User: The target is the DNA-binding domain of a bacterial excisionase-family protein, and the binder is an 88-residue minibinder.

Target sequence: MNDGLNVTQKKERQSFGTSGHEEKNRVSRMVPRIGMTIDETADYTGIGRTTLRHLIRSGKIPTLKIGRKTIIRVDTMEYFLKINEGLNLLDNDEVRAVK

Starting binder, the first parent sequence: EKKFESIKELLKYIYDDQKEKLLKEYGLKVDRAGFDEFGDNYYFYMDSKDYDDLMYIKINKKNFKVEYPDYEENKPFKDLIEEWIKKQ

Modelled complex:
Amino acid sequence: MNDGLNVTQKKERQSFGTSGHEEKNRVSRMVPRIGMTIDETADYTGIGRTTLRHLIRSGKIPTLKIGRKTIIRVDTMEYFLKINEGLNLLDNDEVRAVK
Amino acid sequence: EKKFESIKELLKYIYDDQKEKLLKEYGLKVDRAGFDEFGDNYYFYMDSKDYDDLMYIKINKKNFKVEYPDYEENKPFKDLIEEWIKKQ
């Protein structure tokens, strides 16, 4: 039997219980979104709307279409930021694309 | 007949002189519009809160190839751009 696992699970349970309760209450009243509009992506990342559109148009950020709406996945955007850390996002030749 | 020395001058003319007229004539709703350049391309772009999509016309700086999503909103603007390009 692993007492260390029990302690770890107990610690995670306490943390989850406190944070999880408030997060679950918010989620139960609002459906969490994993896709973002361009405006929401700008708010989430701090990247300007114009810059985001250029990165999309140049093929650096993949998107989804729902009719006329452009949707960017949260995980896509988080990965984009990770692989481009330290690079100048205005330098199109330097920016690494997400496939 | 207007003469322009560059794509950038053409896009400025379209933005300043033609945009509102064409939007009204074709009944188009656009909340934001502009023109700029990025990477190897010039852009004329439009945006709307109603559909938040990428209504843009992309023109390559070297070969003047025009690319655009096939939306009706782009048609009058891309027609002006392609007409000028054909005369160069």

Structures and binding effects here are all computed, not measured, and could be wrong.

The first design makes four swaps: Y to Q at position 43, D to E at 47, K to I at 49 and L to A at 54. What do the old residues touch?

Advisor: On strand 2 of the binder, Y43 packs against the target's H54 and R57, and D47 forms a salt bridge with the target's R53. In the loops, L54 rests on I38, R53 and I56, while K49 has no steady contact. Predicted binding is weaker. The model finds no reliable pose, so new contacts can't be read. Q and A offer less packing surface than Y and L, which may contribute, but the four swaps can't be separated.

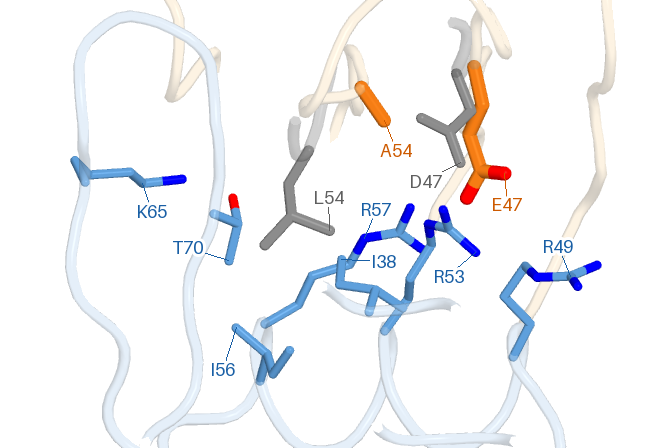
L to A at position 54 and D to E at 47, laid onto the parent pose, with old side chains gray, new ones orange and target residues such as I38, R53 and R57 blue. These views use one predicted model apiece and draw its polar contacts as dashes; the text goes by what most predictions agree on, which may be fewer bonds.

User: Next, from the same parent sequence: D to S at position 36, F to Y at 38, D to E at 52 and Y to F at 56.

Advisor: D36 and F38 sit on strand 1. D36 hydrogen-bonds to the target's H54, and F38 packs on H54, L90 and N92. Loop residue D52 pairs with R53, lies against I38 and bonds to the backbone of I38 and T70. Y56, on strand 3, packs on R57. The combination is predicted to be harmful, again without a dependable pose. S drops the charge of D36, while the other three swaps are conservative; none can be singled out.

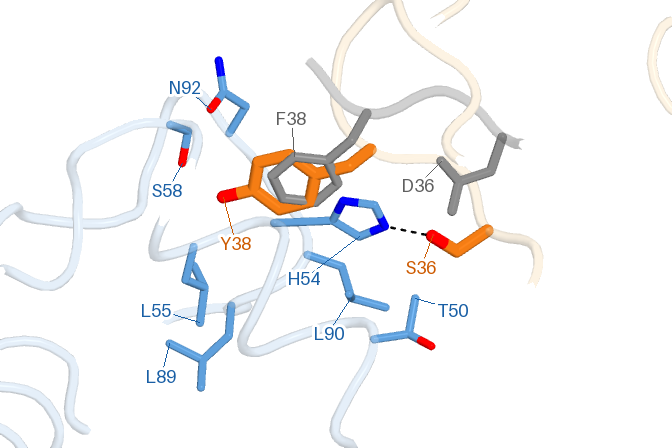
F to Y at position 38 and D to S at 36, near the target's H54, L55, L90 and N92.

User: What about a single swap, D to R at position 52?

Advisor: It replaces the acid that pairs with the target's R53 with a base. The design ranks far worse, and its modelled complex is too uncertain to show where R52 goes. The likely reason is charge: in this setting, a favourable pairing with R53 becomes a repulsion.

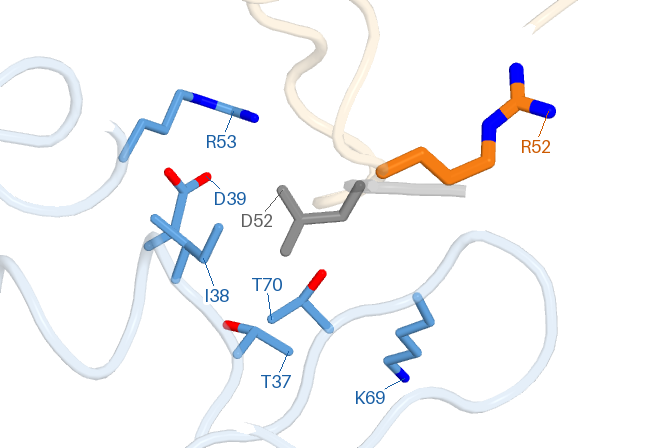
D to R at position 52, near the target's I38, D39, R53 and T70.

User: And D to Y at position 52, alone?

Advisor: This swap removes the negative charge but adds a large aromatic ring. It is predicted to be deleterious, though less severely than R, and no trustworthy contacts emerge for Y52. Losing the salt bridge to R53 probably matters more than any packing the ring could offer.

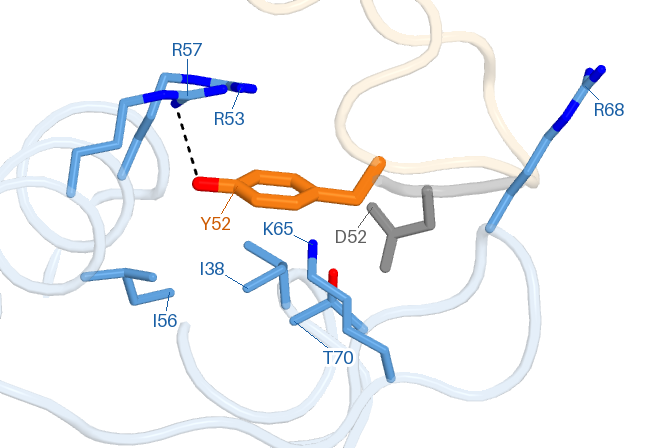
D to Y at position 52, near the target's I38, R53, R57 and R68.

User: Position 32 next: R to I, on strand 1.

Advisor: R32 lies close to two target residues of like charge, R49 and R53, so removing its charge might look like a relief. Yet the swap is predicted to weaken binding by a large margin, with no clear pose. The listed contacts don't explain this.

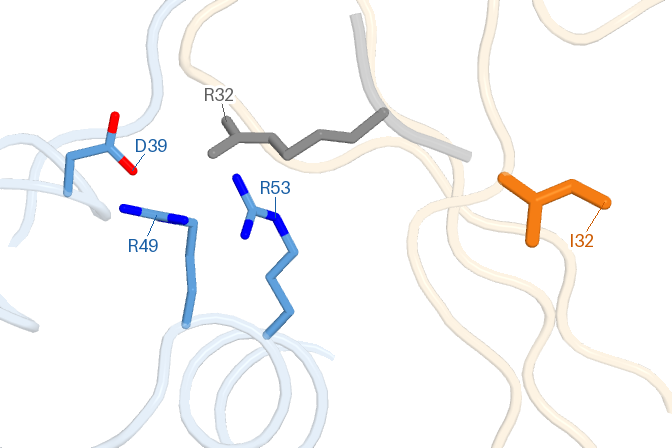
R to I at position 32, laid onto the parent pose, near the target's D39, R49 and R53.

User: In the loop, Y to D at position 51?

Advisor: Y51 packs on the target's R68. An acid there could in principle pair with that arginine, but the design ranks worse, and the model doesn't place D51 with confidence. The contacts offer no firm reason.

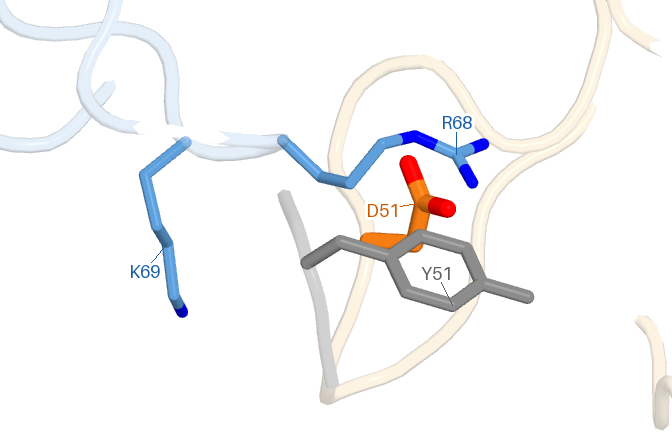
Y to D at position 51, laid onto the parent pose, near the target's R68 and K69.

User: Then Y to N at the same position, 51?

Advisor: N is also small and polar, but uncharged. This swap is predicted to be neutral, and the parent sequence stays as it is. N51 makes no steady contact, so the packing on R68 disappears. Neighbouring D52 gives up its hydrogen bonds to the backbone of I38 and T70 and packs on K69 instead. Evidently the ring of Y51 isn't essential in the model.

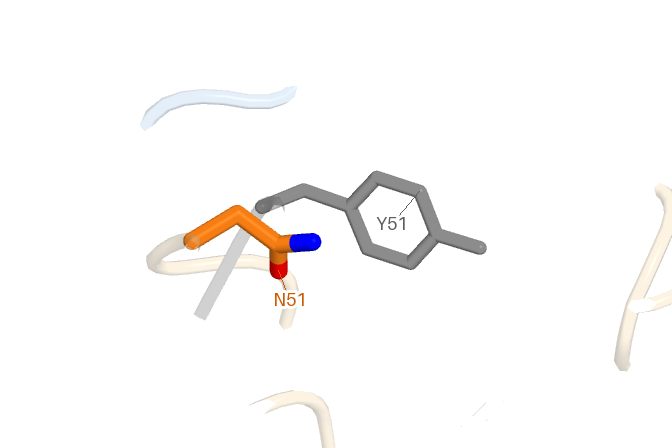
Y to N at position 51, with the old binder laid onto the new pose and no target residue near enough to draw.

User: Four swaps now: D to K at position 47, D to N at 53, M to L at 55 and E to V at 73.

Advisor: Three of these remove acids that face target arginines: D47 pairs with R53, while D53 and helix 2's E73 pair with R68. M55 only grazes R68. Predicted binding is much weaker, and the pose is unresolved. Losing that much negative charge beside arginines is a plausible cause, though the individual shares are unknown.

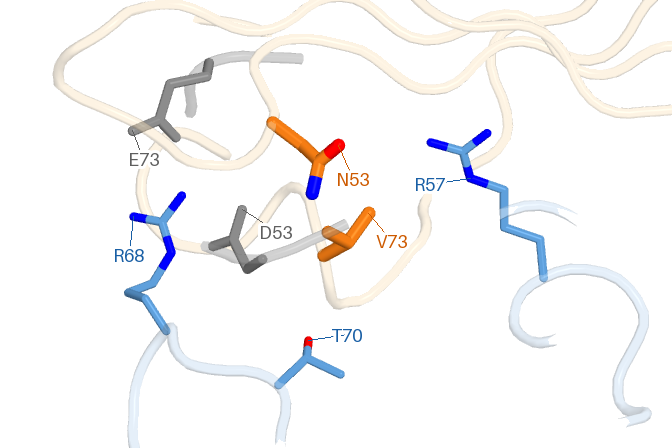
D to N at position 53 and E to V at 73, laid onto the parent pose, near the target's R57, R68 and T70.

User: And D to E at position 36, F to Y at 38, Y to F at 43 and D to T at 53?

Advisor: The old residues contact H54 (D36, F38 and Y43), L90 and N92 (F38), R57 (Y43) and R68 (D53). Together the swaps are predicted to be strongly harmful, with no readable interface. Only D53T removes a charge, which may cost the pairing with R68, but the set doesn't isolate it.

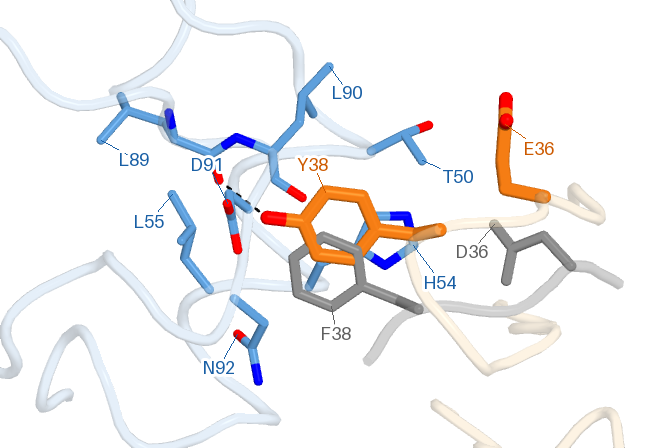
F to Y at position 38 and D to E at 36, near the target's H54, L55, L90 and N92.

User: How about K to L at position 12, D to Y at 52, L to F at 80 and E to L at 82?

Advisor: K12, L80 and E82 sit on the binder's helices without steady target contact; D52 is the one at the interface. The design ranks worse, and its contacts can't be trusted. That fits the result for Y52 alone, where the acid facing R53 is also lost, but the helix swaps could contribute.

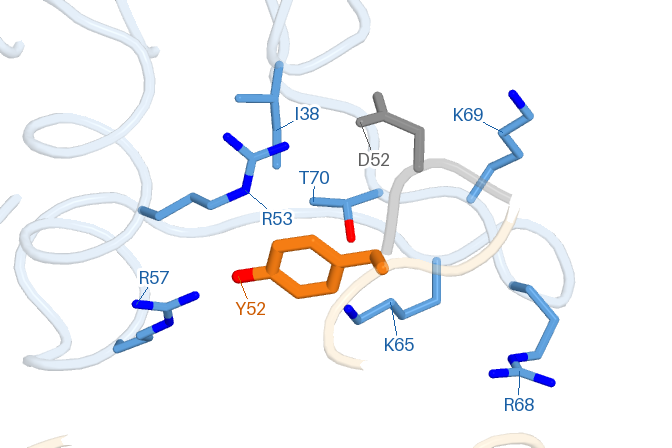
D to Y at position 52, laid onto the parent pose, near the target's I38, R53, R68 and K69.

User: Next, R to Q at position 32, Y to Q at 45, Y to Q at 51 and D to L at 52.

Advisor: Before the swaps, R32 is near R49 and R53, Y45 packs on R57, Y51 packs on R68, and D52 pairs with R53. The combination is predicted to weaken binding, and the model commits to no pose. It removes two aromatic rings and an acid from an arginine-rich surface, a reasonable but unproven explanation.

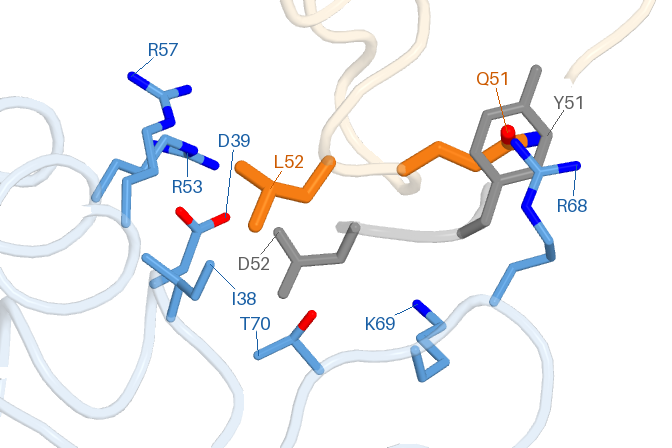
D to L at position 52 and Y to Q at 51, laid onto the parent pose, near the target's I38, D39, R53 and R68.

User: And A to V at position 33, N to D at 41, D to Y at 52 and L to F at 54?

Advisor: A33 and N41 lack steady contacts. D52 has its salt bridge to R53, and L54 packs on I38, R53 and I56. These swaps are predicted to be deleterious together, with no solid pose. Y52 again removes the acid, while the effect of F54 can't be separated.

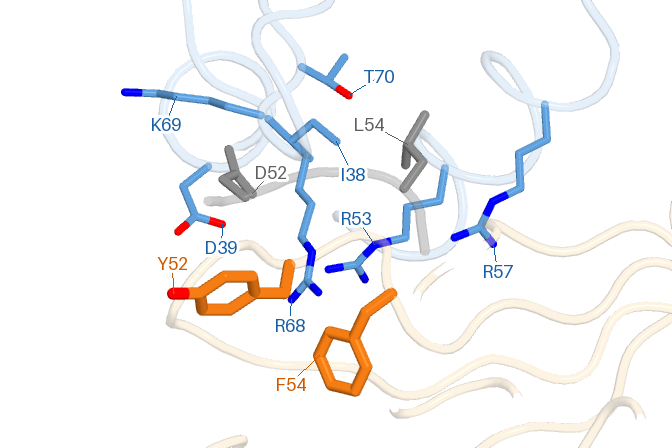
D to Y at position 52 and L to F at 54, near the target's I38, R53, R57 and R68.

User: On helix 2, E to K at position 73, alone?

Advisor: E73 forms a salt bridge with the target's R68. Predicted binding is weaker with K, and no confident placement results. The simplest inference is that two positive side chains now face each other.

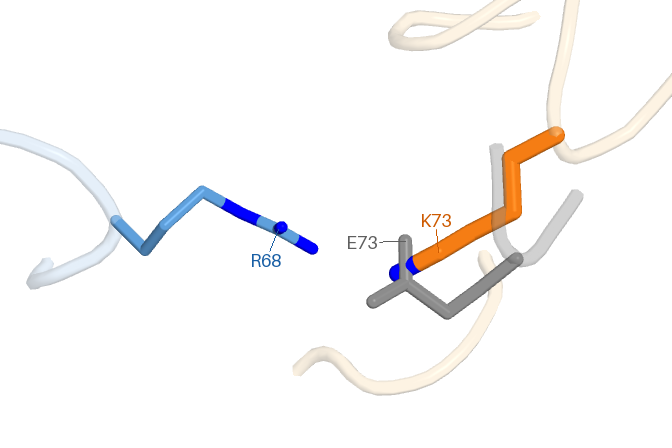
E to K at position 73, laid onto the parent pose, near the target's R68.

User: F to M at position 38, D to E at 47, L to I at 54 and Y to D at 71?

Advisor: F38 packs on H54, L90 and N92; D47 pairs with R53; L54 packs on I38, R53 and I56; and Y71, in a loop, packs on R68. This design ranks worse, without a settled pose. M38 and D71 both remove aromatic rings, which may hurt, but no swap is isolated.

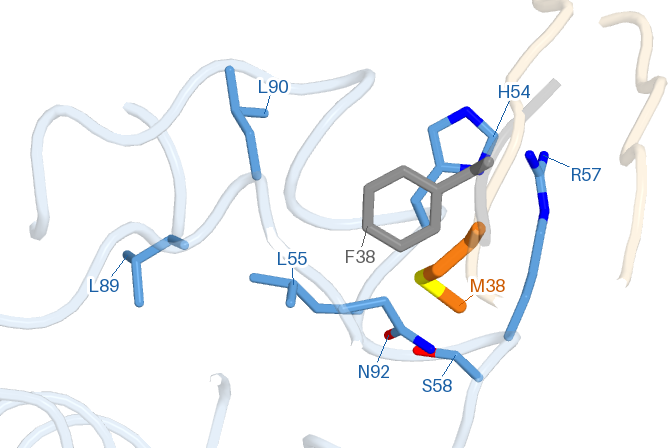
F to M at position 38, laid onto the parent pose, near the target's H54, L55, L90 and N92.

User: Now G to Y at position 39, in the loop after strand 1.

Advisor: G39 has no side chain and only grazes the target's N92. The swap is predicted to be beneficial, so Y39 joins the parent sequence. Y39 packs on L55, S58, K60, L90, D91, N92 and V95, and its side chain hydrogen-bonds to the backbone of L89. The pose shifts too: D40 gains a hydrogen bond to N92 and Y43 one to S58, while D53 loses its salt bridge to R68. The likely gain comes from a large aromatic side chain filling space that glycine leaves empty.

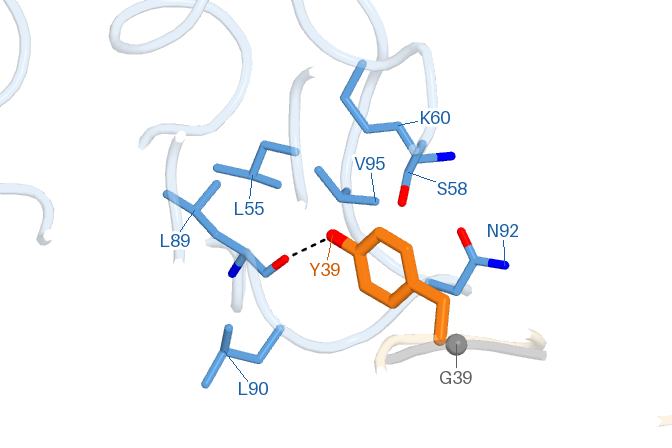
G to Y at position 39, near the target's L55, S58, L89, L90 and V95.

User: Keeping Y39, try F to N at position 38, D to V at 50, L to F at 54 and K to E at 58.

Advisor: In this pose F38 packs on H54, L55 and L90. D50, L54 and K58 only skim K69, R68 and R57 respectively. The group is predicted to be very harmful, and the model gives no dependable contacts. N38 trades a greasy ring for a small polar group beside two leucines, a likely but unisolated cost.

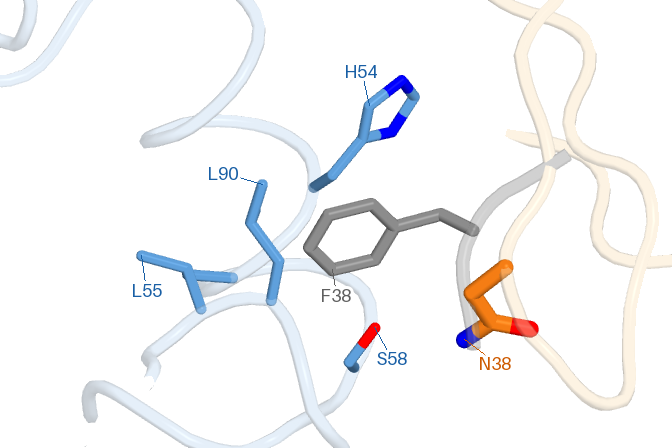
F to N at position 38, laid onto the parent pose, near the target's H54, L55, S58 and L90.

User: And R to L at position 32, Y to R at 39, Y to D at 56 and E to L at 73?

Advisor: R32 now has no steady contact. Y39 has its broad patch around L55 and L90, Y56 packs on R57, and E73 pairs with R68. The design ranks far worse, with its pose unresolved. Losing the ring at 39 and the acid at 73 may both matter, but the swaps come as a set.

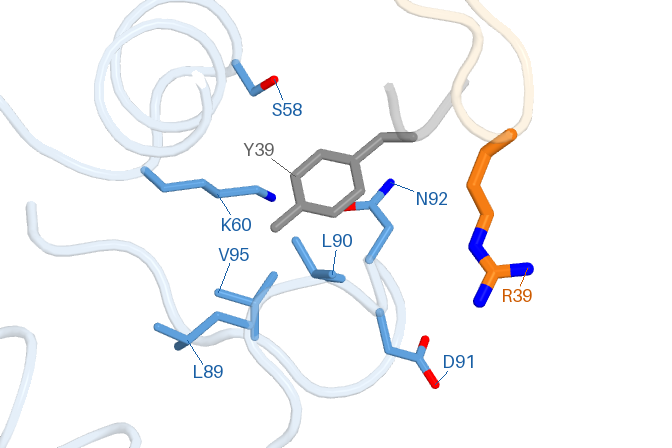
Y to R at position 39, laid onto the parent pose, near the target's K60, L89, L90 and N92.

User: Still from the Y39 parent: Y to N at position 51, D to R at 52, L to D at 54 and E to L at 82.

Advisor: Here Y51 packs on R68, D52 pairs with R53 and bonds to T70 and the backbone of R68, L54 barely reaches R68, and E82 touches nothing. Predicted binding is much stronger, so all four swaps join Y39 in the parent sequence. N51 packs on T37, and its side chain hydrogen-bonds to the backbone of I38 and T70. D54 forms a salt bridge with R68. R52 packs on R68 despite the like charge, while D53 takes up the pairing with R53. New acidic partners for the arginines may explain why R52 is tolerated here, but the gain belongs to the set. L82 still has no steady contact.

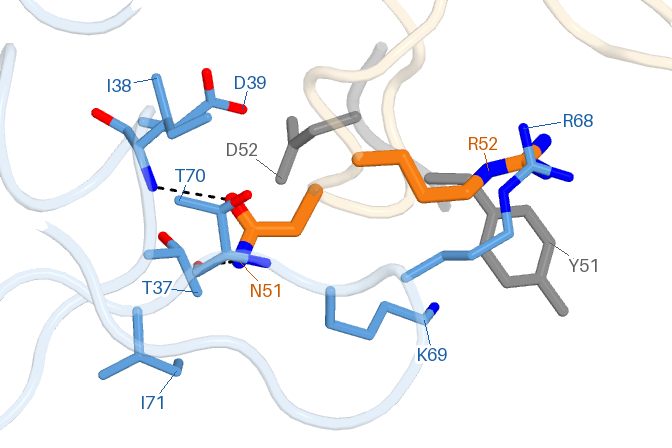
D to R at position 52 and Y to N at 51, near the target's T37, I38, R68 and T70.

User: From that new parent, R to Q at position 52?

Advisor: R52 packs on the target's R68, and its backbone hydrogen-bonds to R53. Removing the like charge near R68 sounds favourable, yet the swap is predicted to weaken binding. Q52 barely meets T37 and R53, and N51 loses its contacts with T37 and the I38 backbone. Y45 regains packing on R57, and R32 packs on R49. The shorter, uncharged side chain probably gives up more than those gains return.

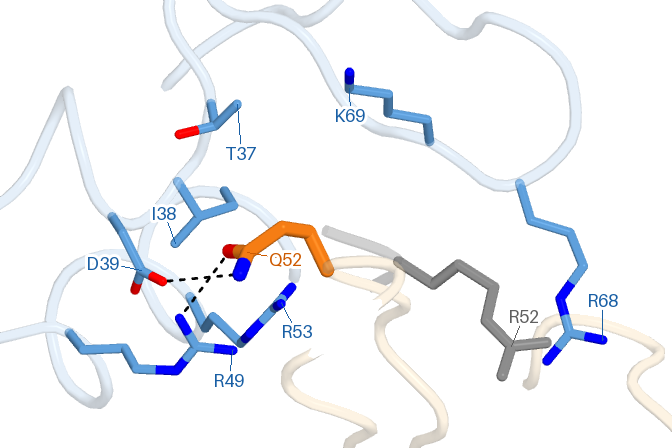
R to Q at position 52, near the target's T37, I38, R53 and R68.

User: Which design is best overall, and what does this target want from a binder?

Advisor: The best prediction is the parent sequence of that last comparison, carrying Y39, N51, R52, D54 and L82. It ranks far better than the starting binder.

Final binder: EKKFESIKELLKYIYDDQKEKLLKEYGLKVDRAGFDEFYDNYYFYMDSKDNRDDMYIKINKKNFKVEYPDYEENKPFKDLILEWIKKQ

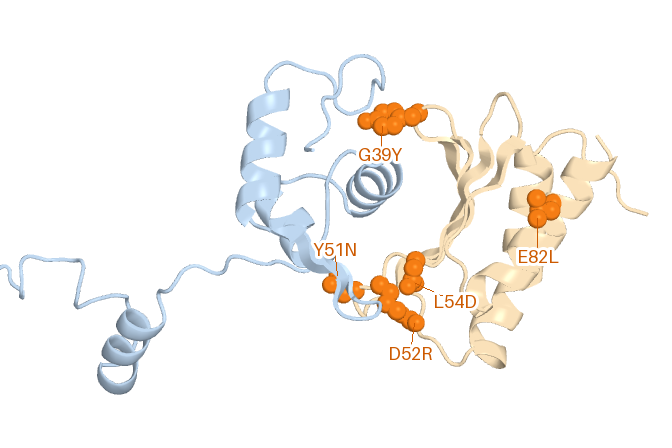
The whole final complex, with the target pale blue, the binder pale orange and the side chains that differ from the start shown as orange spheres.

The predictions favor three features. First, an aromatic patch: Y39 covers L55, L90 and V95, with F38 beside it on H54, L55 and L90. Y39 has the clearest support, since its swap from G is tested alone. Every replacement of F38 ranks worse, but always in company.

Second, acids facing the target's arginines: D47 and D53 toward R53 and R57, D54 and E73 toward R68. K at 73 is harmful by itself; the evidence at 47, 53 and 54 comes only from combinations. An acid isn't welcome everywhere near R68, though, as D51 shows.

Third, a loop whose residues suit one another. N51 is neutral alone but well connected in the final loop. R52 is very harmful in the starting loop, yet better than Q in the final one. Position 52 therefore needs to be judged with its neighbours.

Avoid giving up the ring at 39 or reversing the charge at 73. Keep R32, which hydrogen-bonds to T50 in the final model: I there is very harmful in the starting binder, for reasons the contacts leave open.